The binder covered a mixed surface on a YgiT-type zinc finger protein from the Terrabacteria group: an exposed strand bearing two tyrosines, a loop with acidic and aromatic residues, one face of a helix, and neighbouring strands containing two tryptophans.

The target sequence was: MQRRNARQTMYDDCSFCGGRVQERLIPKVCWWGEQIVAIVDDVPTGVCDQCGEKYYKAQVLKEIEELLAQRDTRKTVCVPLAQYTPA

The starting minibinder, 84 residues long, was: NHYSKIKRLEVNVTLEGRLYAVLEAEEADEEVARVVAEALRRNGARRVSVRPKRNVYVISYIHEGRLTILELFPNGDIIVKEPR

All structures and effects described here came from computational prediction, and real binding may differ.

In the starting model, the binder's sixth strand paired with the target through backbone hydrogen bonds, from I78 to target A58 and from V80 to target Y56. Each candidate carried one or more mutations of the incumbent, the best binder up to that point.

N12L was predicted to be neutral. On the first strand, leucine rested against target K62, which asparagine had only grazed. Elsewhere, binder R54 lost its salt bridges to target D12 and D13, and binder F73 left target Y11. The starting design remained the incumbent.

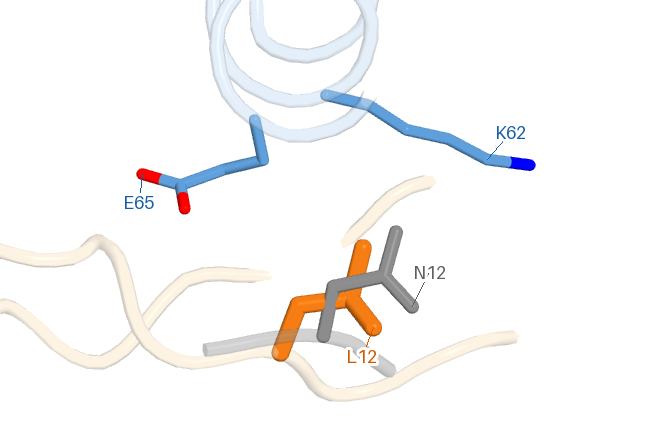
N12L beside target K62 and E65, with the old side chain in gray, the new one in orange and target residues in blue. The close-ups each come from a single predicted structure, whose polar contacts are dashed; only those that persist from model to model count as bonds in the text.

K81R was predicted to boost binding and became the incumbent. The sixth-strand lysine had lain against target Y55. Arginine kept that contact and added packing on target F16, a hydrogen bond to S15 and a salt bridge to E53. Its flat guanidinium group, rich in hydrogen-bond donors, plausibly suited a site both aromatic and polar.

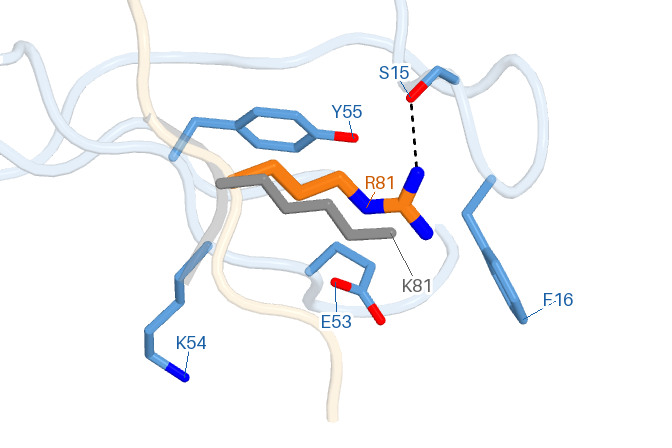
K81R with target S15, F16, E53 and Y55.

L15T was expected neither to help nor to hurt, and was set aside. The loop leucine had made only glancing contacts. Threonine touched target W32 and hydrogen-bonded to the backbone of W31, apparently without net gain.

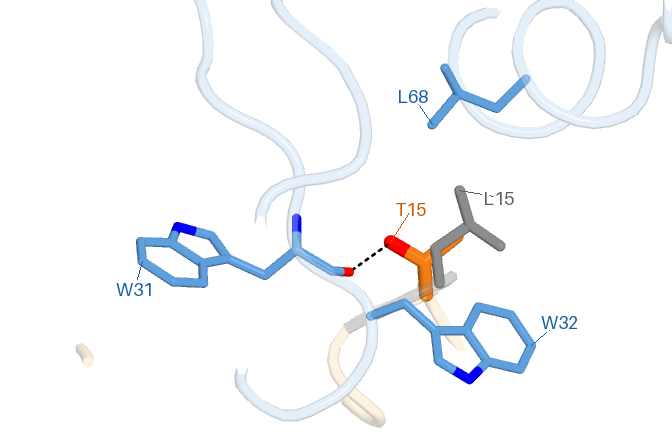
L15T near target W31, W32 and L68.

The candidate D77L+I78T+R84Q was predicted to bind about as well as the incumbent, which stood. Position 77 shifted its packing from target M10 to K57, and the terminal residue exchanged a hydrogen bond with target C51 for one with E53. Threonine 78 preserved the pairing with target A58, as a β-branched residue in a strand often can.

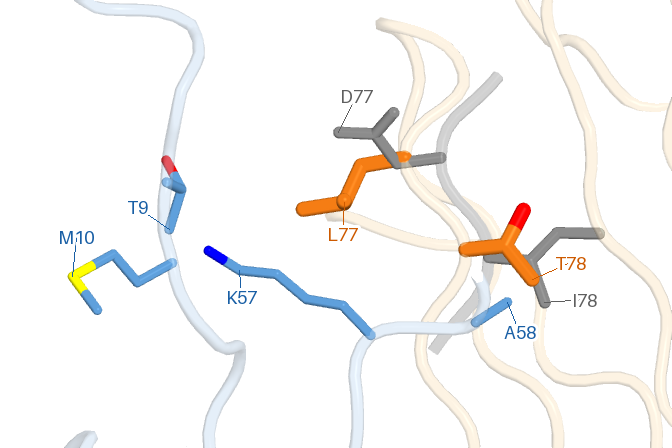
I78T and D77L with target T9, M10, K57 and A58.

R8Y+E10L+Y20L was predicted to be strongly deleterious, and the binder could no longer be placed reliably. Binder R8 had been unfavourably close to target K62, but E10 had formed a salt bridge with that lysine. Binder Y20 had packed along the target helix and hydrogen-bonded to E65 and the K62 backbone. Losing those polar partners may have outweighed any relief from repulsion, though no mutation was tested alone.

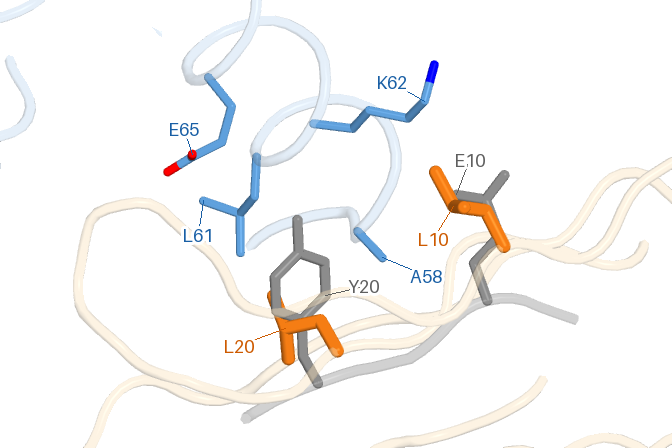
Y20L and E10L facing target A58, L61, K62 and E65.

V13R+T14K+E16Y was expected to hurt binding and was dropped. The loop residue E16 had formed a salt bridge with target K28, packed against C30 and W31, and hydrogen-bonded to the W31 backbone. Tyrosine merely brushed this patch, and the two new basic residues on the first strand scarcely reached the target. Loss of the glutamate was a plausible cause, but not an isolated one.

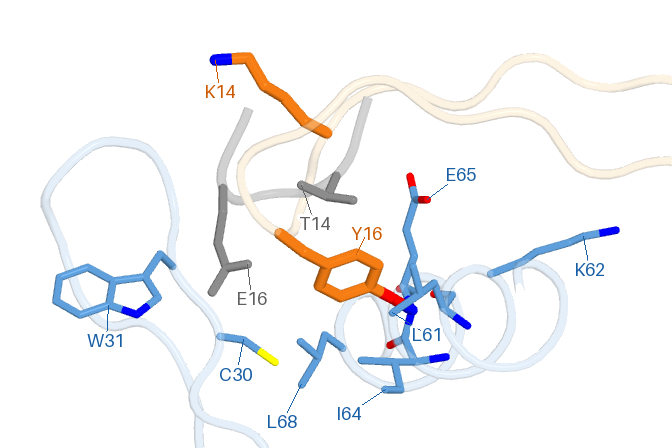
E16Y and T14K with target C30, W31, E65 and L68.

For E71K, the predicted effect was neutral, so the incumbent stayed. The fifth-strand glutamate had hardly engaged the target, whereas lysine made a salt bridge to target D12 and hydrogen bonds to S15 and the D13 backbone. Binder R81 lost its own bond to S15, which may have offset the gain.

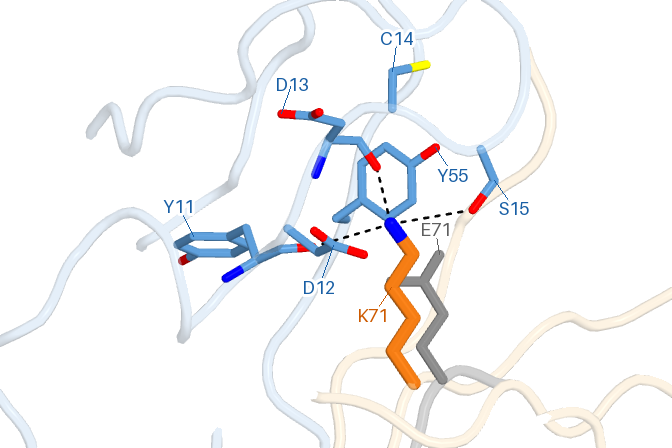
E71K beside target D12, D13, S15 and Y55.

E16Q+R54V+R81K was predicted to diminish binding greatly, leaving no dependable arrangement of the complex. Glutamine removed the charge that had paired with target K28, and lysine undid the earlier improvement at position 81. The loop residue R54 had lacked a stable target contact in the incumbent. That made the other two mutations likelier causes, although their shares could not be separated.

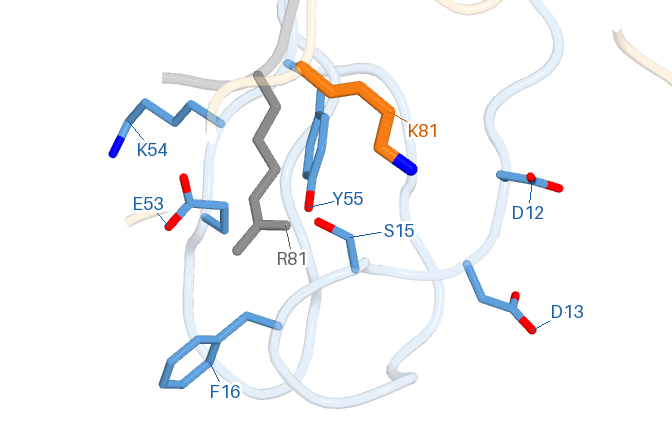
R81K with target S15, F16, E53 and Y55.

L15M left predicted binding essentially unchanged and was not retained. Flexible methionine reached target W32 and L68, which leucine had only skimmed, and its backbone hydrogen-bonded to target E65. As with threonine, closer contact from this loop position brought no evident advantage.

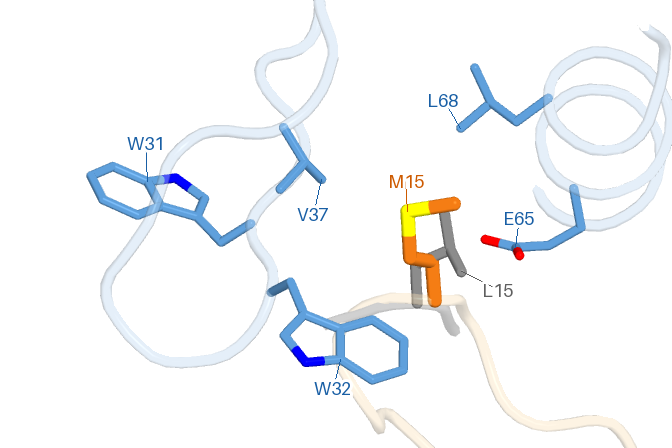
L15M near target W32, E65 and L68.

E82F was predicted to be beneficial and joined K81R in the incumbent. Just beyond the sixth strand, glutamate had packed on target Y56 and formed a salt bridge with K28. Phenylalanine gave up the bridge but contacted both Y56 and L61 of the target. Covering this nonpolar patch was probably worth more than the ion pair.

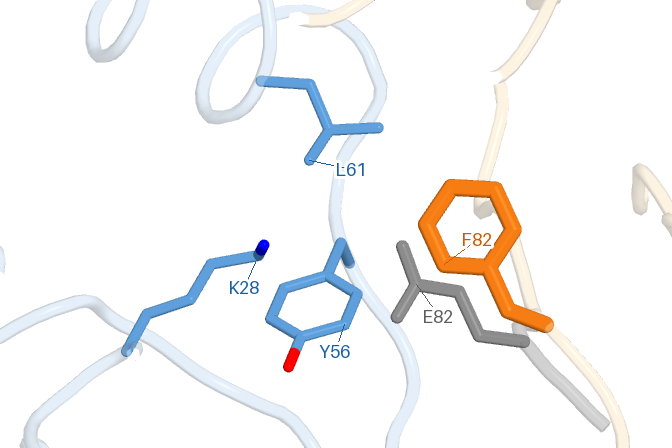
E82F with target K28, Y56 and L61.

F82L was predicted to bind comparably, and phenylalanine stayed. Leucine kept the contact with target L61 but lost Y56, while contacts with the target's acidic loop rearranged. An aromatic ring therefore seemed unnecessary at this position.

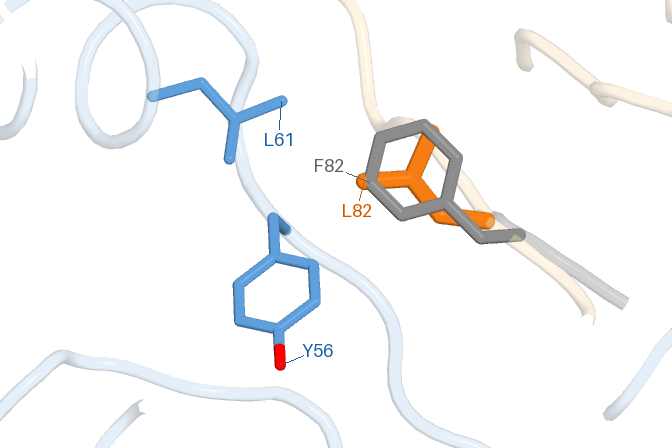
F82L beside target Y56 and L61.

I79P was expected to hurt severely, and no trustworthy bound structure emerged. Isoleucine had sat between the two backbone-paired residues of the sixth strand, touching target Y11, Y55, Y56 and K57. Proline lacks an amide hydrogen and restricts the backbone, so it probably distorted the strand as well as removing packing.

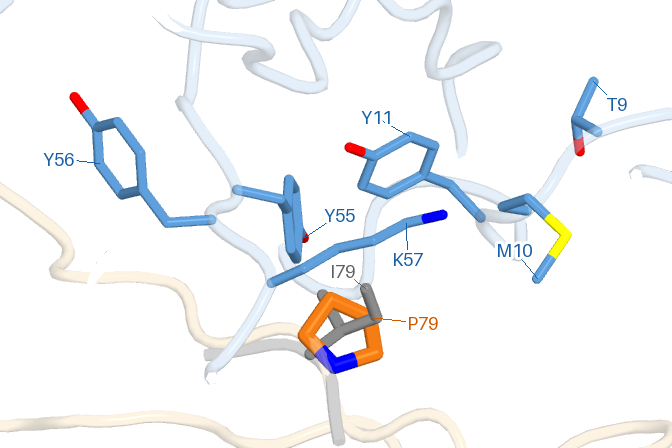
I79P among target Y11, Y55, Y56 and K57.

The prediction for K53L was neutral, and lysine was kept. On the third strand it had formed a salt bridge with target D12, whereas leucine found no lasting partner. This ion pair appeared dispensable.

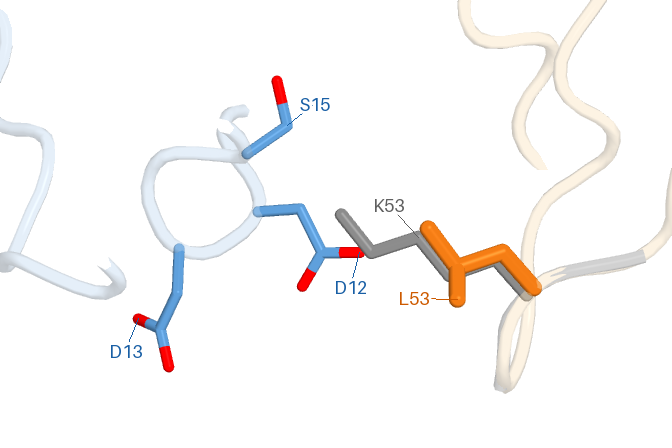
K53L near target D12, D13 and S15.

V22D was expected to make little difference and was not adopted. The second-strand valine had packed against target A58 and K62, and aspartate instead formed a salt bridge with K62. One kind of contact seemingly compensated for the other.

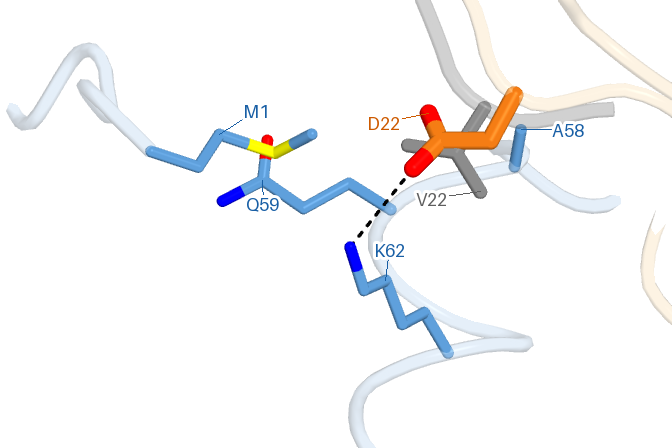
V22D with target A58, Q59 and K62.

E71M was predicted to bind neither better nor worse, leaving the incumbent in place. Methionine removed a negative charge near target D12 and packed against Y55. Both changes looked favourable, so the contacts did not explain the lack of gain.

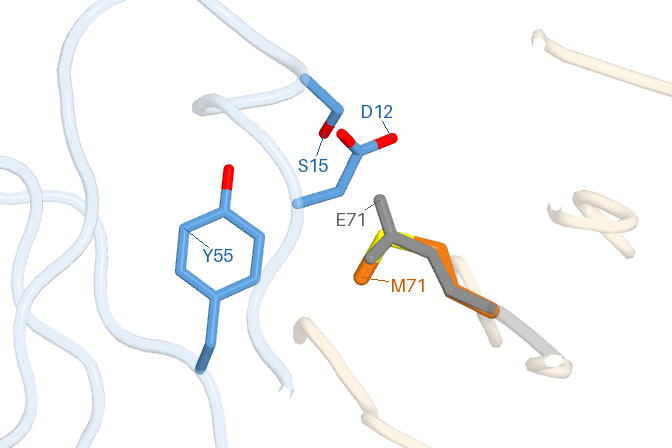
E71M beside target D12, S15 and Y55.

R8K was predicted to be neutral and was not carried forward. Either side chain placed a positive charge from the first strand near target K62, so the mismatch persisted.

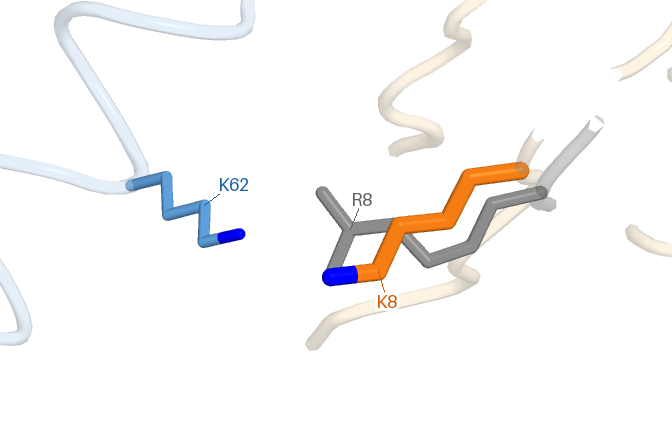
R8K facing target K62.

E71K+I79V+F82V was predicted to bind better and became the incumbent. Lysine 71 replaced a repulsion from target D12 with a salt bridge and hydrogen-bonded to S15 and the D13 backbone. Valine 79 retained target Y11, Y55 and K57 but lost Y56, while valine 82 retained Y56 but lost L61. Binder I69 and R81 gained packing on target F16, although R81 lost its bond to S15. Because E71K alone had been neutral in an earlier incumbent, the benefit may have depended on the combination, perhaps with smaller side chains letting the binder settle against the target loop.

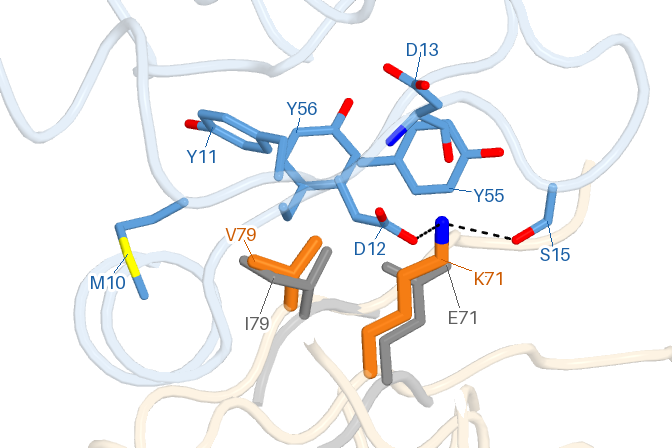
I79V and E71K with target Y11, D12, D13, S15 and Y55.

A large loss of binding was predicted for L15N+I69Y+V80Y, which yielded no reliable complex and was discarded. Binder L15 had contacted target W32, and I69, on the fifth strand, had rested on target S15 and F16. Binder V80 had packed against target A58 and L61 from within the paired strand. Bulky tyrosines might have crowded the interface, but no single mutation could be blamed.

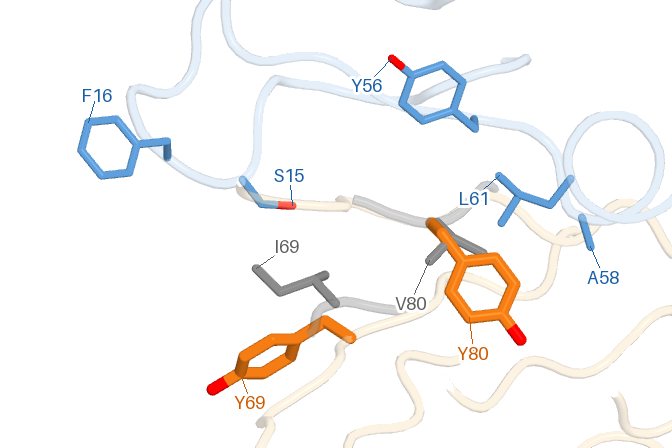
V80Y and I69Y with target S15, F16, Y56, A58 and L61.

The best design overall carried E71K+I79V+K81R+E82V. It was predicted to bind far better than the starting design, with a confidently modelled interface.

Its sequence was: NHYSKIKRLEVNVTLEGRLYAVLEAEEADEEVARVVAEALRRNGARRVSVRPKRNVYVISYIHEGRLTILKLFPNGDIVVRVPR

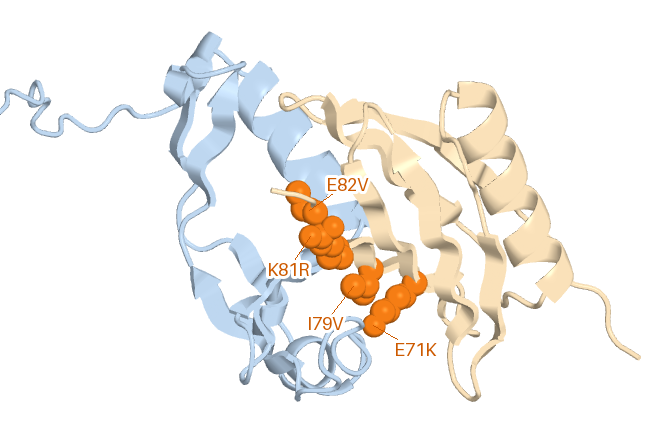
The whole final complex, with the target in pale blue, the binder in pale orange and side chains that differ from the start as orange spheres.

The predictions favoured a binder built around an intact strand at positions 78 to 80, paired with the backbone of target Y56 and A58 and bearing β-branched side chains. Beside it, they preferred arginine at 81, among target F16, E53 and Y55, and a hydrophobic residue at 82, against target Y56 or L61. Lysine at 71 complemented the acidic loop, though a gain appeared only in company with valines at 79 and 82.

They also favoured keeping binder E16 opposite target K28, E10 and Y20 against the target helix, and aliphatic residues at 69 and 80, although that evidence came only from combined mutations. Binder positions 8, 12, 15, 22 and 53 tolerated the single substitutions tried. The changes to avoid were proline in the paired strand and, less certainly, large aromatics at 69 and 80 or removal of the polar contacts at 10, 16 and 20.